# Designing a minibinder for a Streptomyces acetyltransferase

The target is a GCN5-related N-acetyltransferase from Streptomyces.

Target sequence: MIGGMANSPISAPTPRAASVATERLLLRPVRQADVPAITRLWTDPQVRHHLGGPVAEQVVRIRQRRVVGAPGVHAVVRAADGVLLGIVTVEPEAREGETEVSYQFLPEHWGHGYAREAVAAVVEATLAGTPSVVALTQEANHRSRRLLEAVGMTHVSSFVEYDAHQVLYRRSR

Starting binder: MPRMIIDAPINGEGRRARIRIEPADPDDPNVYTVRVGDKSRTVTAADEDDLRDLAILAAAALVYR

Co-folded model of the target and the binder:
């Protein structure tokens, strides 16, 4: 989880993430019971491979205190059994005034199309209320790049940030 | 309105960042600029404990994904 919990330039209430249902998934606000699984997203080396490595322990503790009900953070839950699969985060005006989407999924749930299904639903919902949405991923993260293209986003720029080559994707209404 | 400097480990290997925090808006005492090196972002914090949390989160977001 990047950006959505660290920066809130607006003192007024930020709109909460709406619950969204898809074929197999429920996207809802984070609950207390989700925190152990979400913590794994911040500490698991496989998840963090293209994100700069595991999150510092102090940052993890702060995130744990603040993630329940956090605006723009969707817990992605498999509807059939209630298992938490990952998160999708929407941060309004996070990058050059554009809304940014990001996502992280637990490795045992990769390879089933869950991330694509969740991100597609969030991108559609986001574009109902804003002219465009962006996502940033490392150039080398080919799985992420394929996902972003599959949900209709287009590579629009490349640059170095976070000590890595990044590619920025955008989808507009 | 005090300026604040936090020196904190912000990655899993104990790399430290100098986090500079200063008021950002003379008309709103709850708004601060959080800076690490040449990067910055604004946070809005209700009190000092909130500000410390938000500044560390902002700093981490500025230096790694």
């Amino acid at each position: 989880m990047i950006g959505g919990m660290a920066n809130s330039p607006i003192s007024a209430p930020t709109p909460r993430a709406a619950s969204v249902a898809t074929e197999r998934l429920l996207l809802r606000p984070v609950r207390q019971a989700d925190v152990p699984a979400i913590t794994r997203l911040w500490t698991d080396p496989q998840v963090r491979h293209h994100l700069g490595g595991p999150v510092a322990e102090q940052v993890v503790r702060i995130r744990q205190r603040r993630v329940v009900g956090a605006p723009g953070v969707h817990a992605v839950v498999r509807a059939a059994d209630g298992v938490l699969l990952g998160i999708v985060t929407v941060e309004p005006e996070a990058r050059e005034g554009e809304t940014e989407v990001s996502y992280q999924f637990l490795p045992e749930h990769w390879g089933h199309g869950y991330a694509r299904e969740a991100v597609a639903a969030v991108v559609e919902a986001t574009l109902a209320g804003t002219p465009s949405v962006v996502a940033l991923t490392q150039e080398a993260n080919h799985r992420s790049r394929r996902l972003l293209e599959a949900v209709g986003m287009t590579h629009v720029s490349s640059f170095v940030e976070y000590d890595a080559h990044q590619v920025l994707y955008r989808r507009s209404r | 309105m005090p300026r604040m400097i936090i020196d904190a480990p912000i990655n899993g290997e104990g790399r430290r960042a100098r986090i500079r925090i200063e008021p950002a808006d003379p008309d709103d005492p709850n708004v601060y600029t959080v800076r690490v090196g040449d990067k910055s972002r604004t946070v809005t914090a209700a009190d000092e404990d909130d500000l410390r949390d938000l500044a560390i989160l902002a700093a981490a977001a500025l230096v790694y994904r």

Every structure and every effect on binding here comes from computational prediction, not measurement.

## Trial 1

What does T42I, in the binder's fourth strand, do?

Predicted binding is about the same, and the starting design remains the incumbent. Neither threonine nor isoleucine makes a lasting contact with the target.

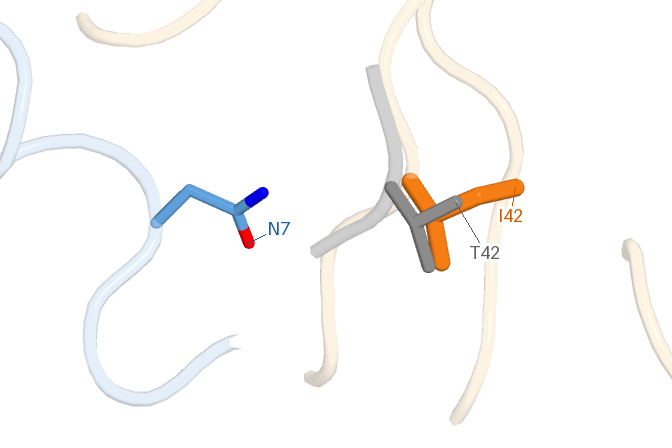
T42I is shown near target N7, with the old side chain gray, the new one orange and target residues blue. Here and below, any dashes link polar atoms that lie close in one sampled model; the description keeps to bonds found in a majority of the models.

## Trial 2

Does K39A, on the same strand, matter?

It leaves predicted binding essentially unchanged and is not kept. The lysine only grazes target E161 and Y162, so alanine probably has little to lose.

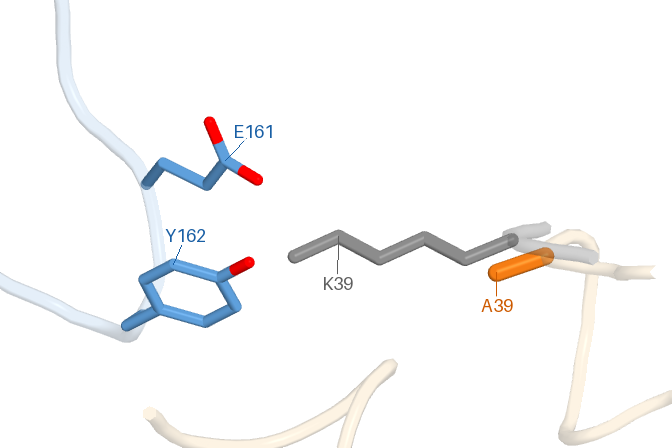
K39A is shown with target E161 and Y162.

## Trial 3

How does D53Y, in the binder's helix, fare?

It is predicted to weaken binding greatly and is dropped. Aspartate rests against target I62 and forms salt bridges with target R65 and R66. With tyrosine, the binder cannot be placed reliably, plausibly because a bulky neutral ring cannot pair with those arginines as a carboxylate does.

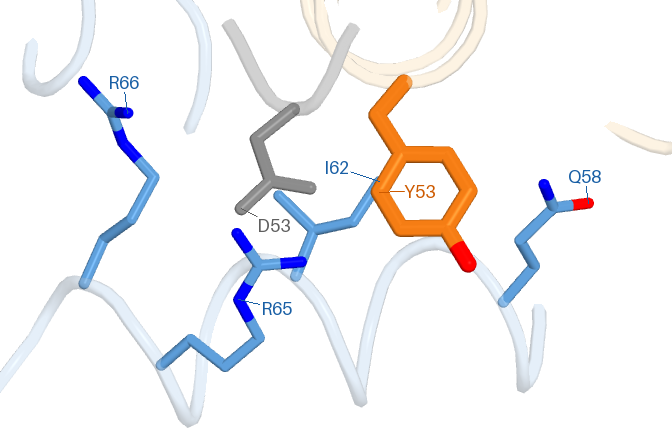
D53Y is shown with target Q58, I62, R65 and R66.

## Trial 4

What about D53W?

Predicted binding is much weaker, so the incumbent stays. Tryptophan also leaves the binding arrangement uncertain. Lost charge beside target R65 and R66, added bulk beside target I62, or both could be responsible.

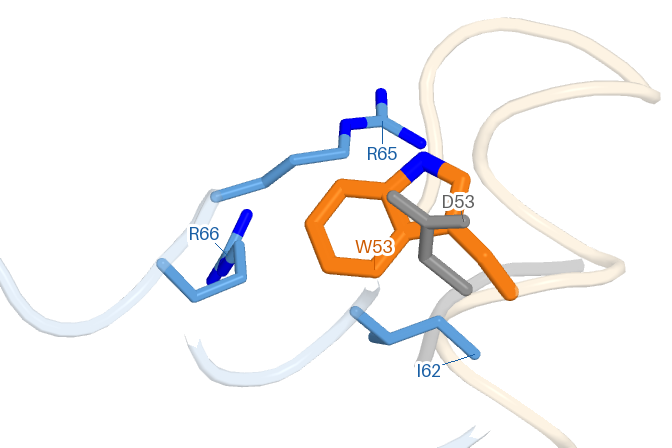
D53W is shown with target I62, R65 and R66.

## Trial 5

What follows from R41V/L57V/A60I/Y64R, spanning the fourth strand and helix?

The set is predicted to weaken binding sharply and is discarded. In the incumbent, binder L57 lies against target M5, A6 and I62, A60 against target V59, and Y64 against target V55, while R41 only skims the surface. The variant has no dependable placement. Disturbed hydrophobic packing is a possible cause, but no single change can be blamed.

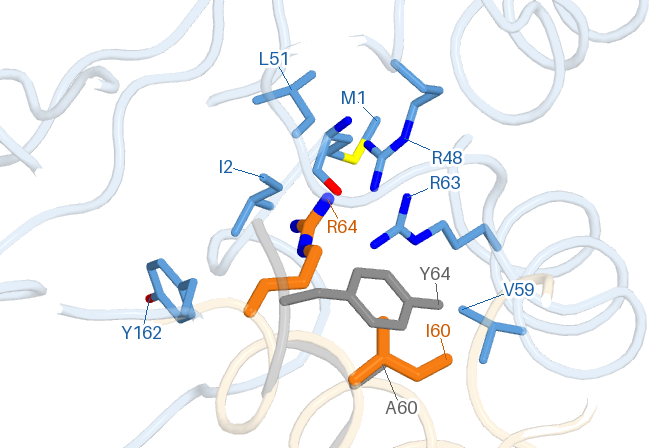
Y64R and A60I are laid onto the earlier design's pose, near target residues including R48, L51, V59 and R63.

## Trial 6

How does N11Y, in a binder loop, affect the design?

Predicted binding is stronger, making this the incumbent. Asparagine brushes target P54 and A56, and tyrosine only A56. Elsewhere, binder I10 now meets target V59 and binder R65 gains a backbone hydrogen bond with target L51, while binder G12 loses its bond with target P54. The benefit may therefore be indirect.

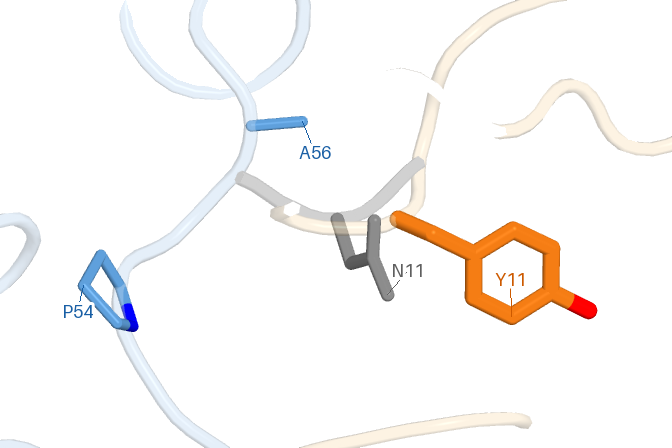
N11Y is shown with target P54 and A56.

## Trial 7

What happens with G12V, next along the loop?

Binding is predicted to be far weaker, and glycine stays. Its light contact with target P54 and A56 disappears with valine, although binder Y64 gains a hydrogen bond to the target's A56 backbone. A branched side chain may not suit this loop's shape.

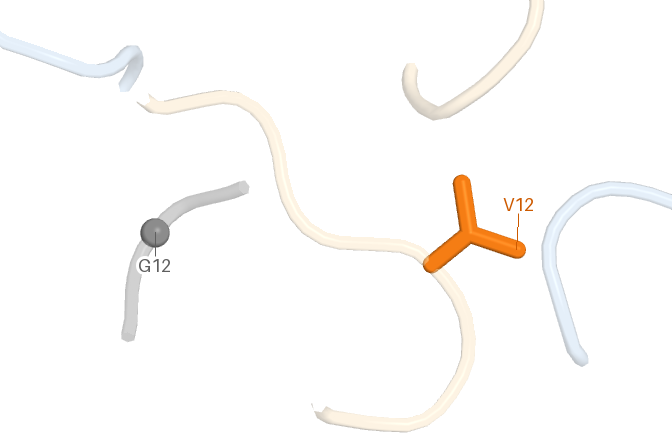
G12V is shown with the old binder laid onto the new pose and no target residue close enough to draw.

## Trial 8

Where does Y11F/R41K/I56M/A58I leave the design?

With much weaker predicted binding, so the set is rejected. Binder positions 11 and 58 lose faint contacts with target A56 and A6, respectively. M56 keeps isoleucine's packing against target I62, and K41 still grazes target N7. These small differences do not explain so large a decline.

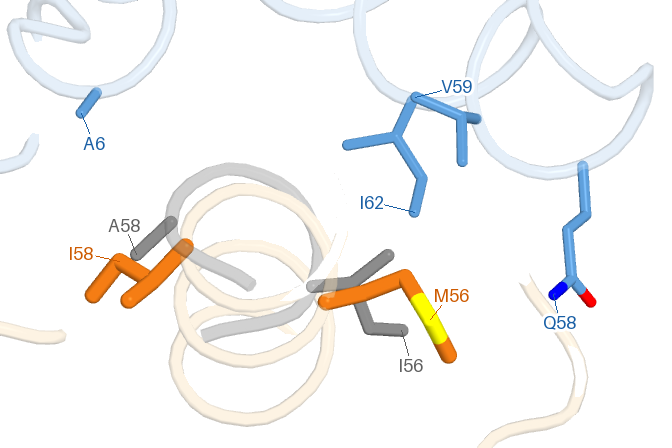
I56M and A58I are shown with target A6, Q58, V59 and I62.

## Trial 9

What is the effect of D53T in the helix?

It is predicted to weaken binding and is not adopted. Threonine still sits against target I62, but the salt bridges to target R65 and R66 vanish, as does binder D50's bridge to R66. Since even a small neutral residue does worse, the negative charge itself probably matters.

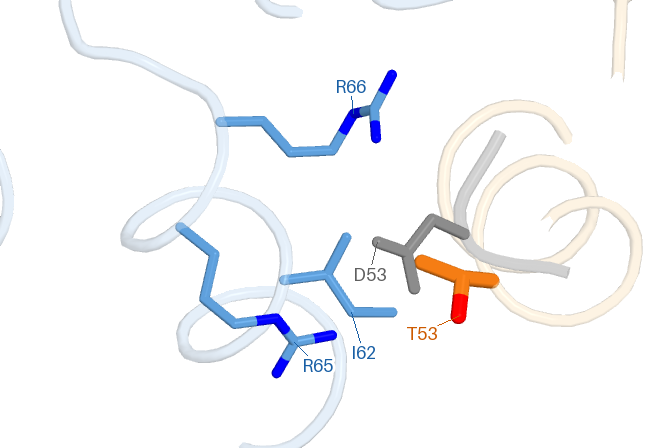
D53T is shown with target I62, R65 and R66.

## Trial 10

How does D53W fare now that the binder carries Y11?

Predicted binding is again far weaker, and aspartate stays. Its packing and salt bridges around target I62, R65 and R66 give way to a complex that cannot be modelled with confidence. The altered loop apparently does not compensate.

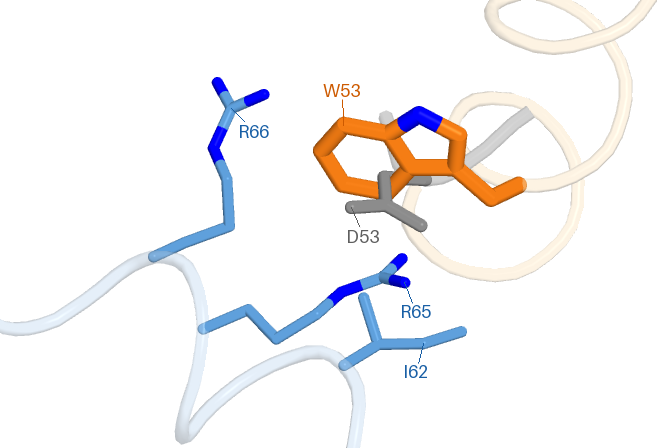
D53W is shown beside target I62, R65 and R66.

## Trial 11

What does A58G do within the helix?

It makes little difference to predicted binding, and the incumbent stands. Glycine gives up only a glancing contact with target A6, suggesting that this methyl group contributes little to the interface.

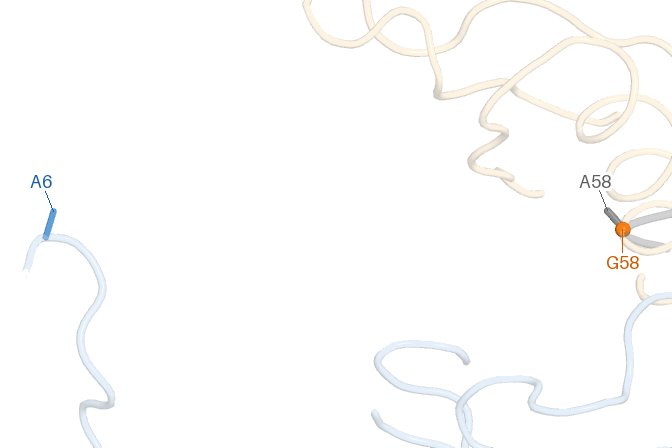
A58G is shown with target A6.

## Trial 12

How does the loop respond to G12A?

This change is predicted to strengthen binding and joins the incumbent. Alanine brushes target P54 and A56 just as glycine does, so contacts do not explain the gain. A methyl group might steady the loop where valine's larger branch cannot be accommodated.

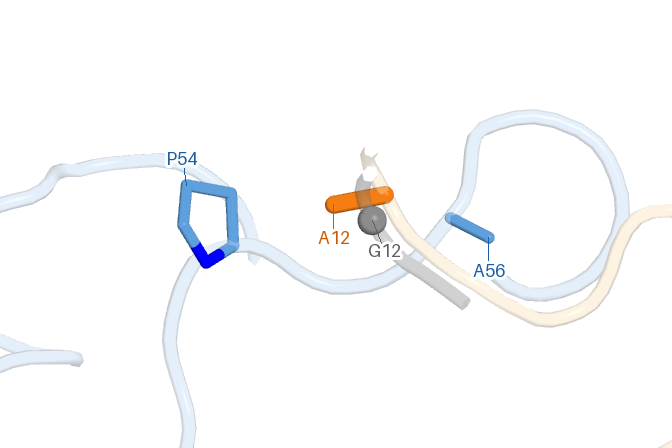
G12A is shown with target P54 and A56.

## Trial 13

What comes of Y11S, beside that alanine?

Predicted binding is weaker, so tyrosine is retained. Serine lightly touches target P54 as well as A56, and binder A12 settles against P54, but binder I10 loses its packing with target V59. That hydrophobic loss may outweigh the gains in this setting.

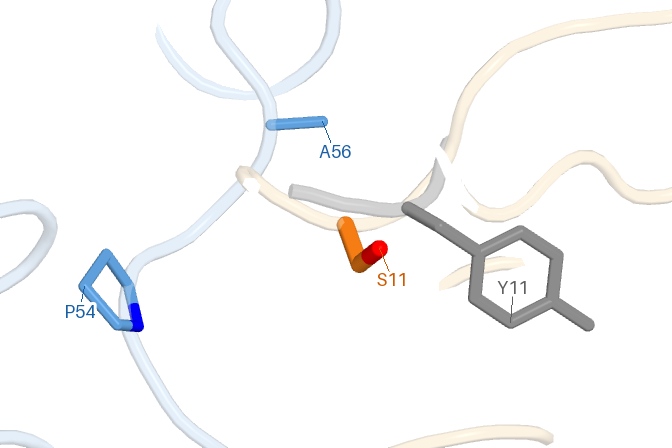
Y11S is shown with target P54 and A56.

## Trial 14

What results from A8S/T42V/L57W/Y64I, across the strands and helix?

Together they are predicted to weaken binding substantially, and none is kept. Binder S8 gains a hydrogen bond to target Q58, and W57 reaches beyond target I62 to M5, A6 and R66. However, V42 loses faint contacts, and I64 gives up tyrosine's packing with target V55 and hydrogen bond to target A56.

The binder also shifts, losing backbone hydrogen bonds from its A61 to target Y162 and its R65 to target L51. Tryptophan's bulk might drive this movement, but the trial does not isolate it.

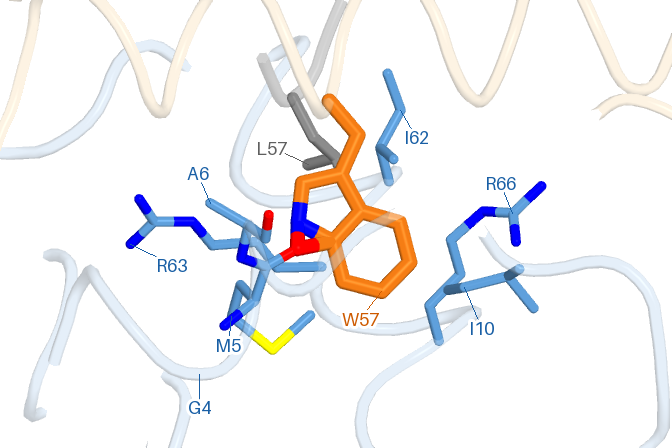
L57W is shown with target residues including M5, A6, I62 and R66.

## Trial 15

How does L54F, in the helix, compare?

Predicted binding is much weaker, and leucine remains. Either side chain lies against target R66, but with phenylalanine the binder moves. Its I10 leaves target V59, and its A61 loses the hydrogen bond to target Y162. Binder R41 gains a salt bridge with target E91, yet like charges approach: binder E13 near target D163, and binder K39 near target R95. The larger ring seems to force a poorer overall fit.

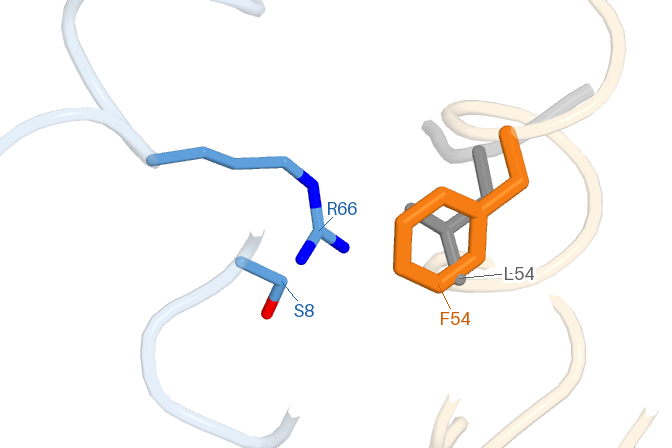
L54F is shown with target S8 and R66.

## Trial 16

What does Y11S/R41K/A60V/Y64L do across the loop, fourth strand and helix?

The combination is predicted to strengthen binding and becomes the incumbent. Binder V60 keeps alanine's contact with target V59. L64 rests against target G52 and V55, without tyrosine's hydrogen bond to target A56. S11 only grazes the target, and K41 makes no lasting contact.

Binder P9 now lies against target A56, while binder I10 and A12 form backbone hydrogen bonds with target A56 and P54, respectively. Binder I10's packing with target V59 and binder R65's bond with target L51 are lost. The new backbone pairing may explain the gain, but no single change earns the credit. Y11S alone is unfavorable, so its companions evidently matter.

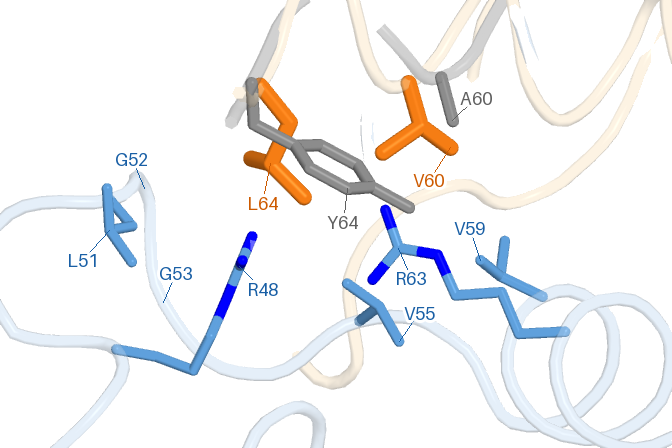
Y64L and A60V are shown with target residues including L51, G52, V55 and V59.

## The final design

The best design comes from trial 16 and carries N11S/G12A/R41K/A60V/Y64L. Its predicted binding is far stronger than the starting binder's, and its interface is modelled with confidence.

Final binder: MPRMIIDAPISAEGRRARIRIEPADPDDPNVYTVRVGDKSKTVTAADEDDLRDLAILAAVALVLR

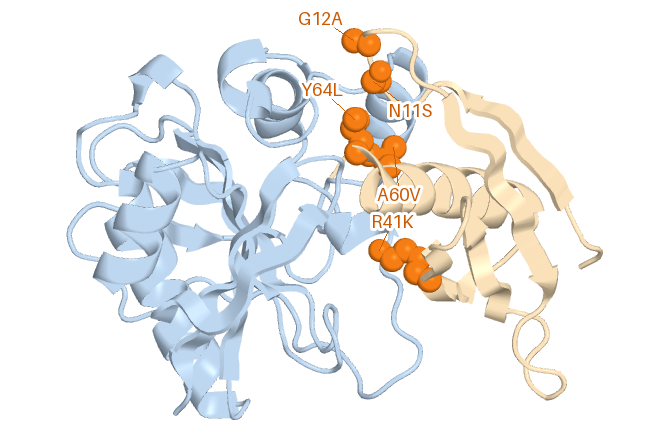
The final complex is shown with the target pale blue, the binder pale orange and side chains that differ from the start as orange spheres.

## What this target wants

The predictions favor complementary charges: binder D53 facing target R65 and R66, binder D50 facing target R66, binder R15 facing target D163, and binder R65 facing target E100. Of these, only D53 is tested directly, and every replacement tried weakens predicted binding.

Along the helix, they favor moderately sized hydrophobic side chains: L54 against target R66, I56 and L57 against target I62, V60 against target V59, and L64 against target G52 and V55. Binder A61's backbone hydrogen-bonds to target Y162. In the loop, they favor a small alanine at position 12 and backbone pairing with target P54 and A56.

They argue against a neutral residue at binder position 53, phenylalanine at 54 and valine at 12, while the single changes tried at 39, 42 and 58 offer little.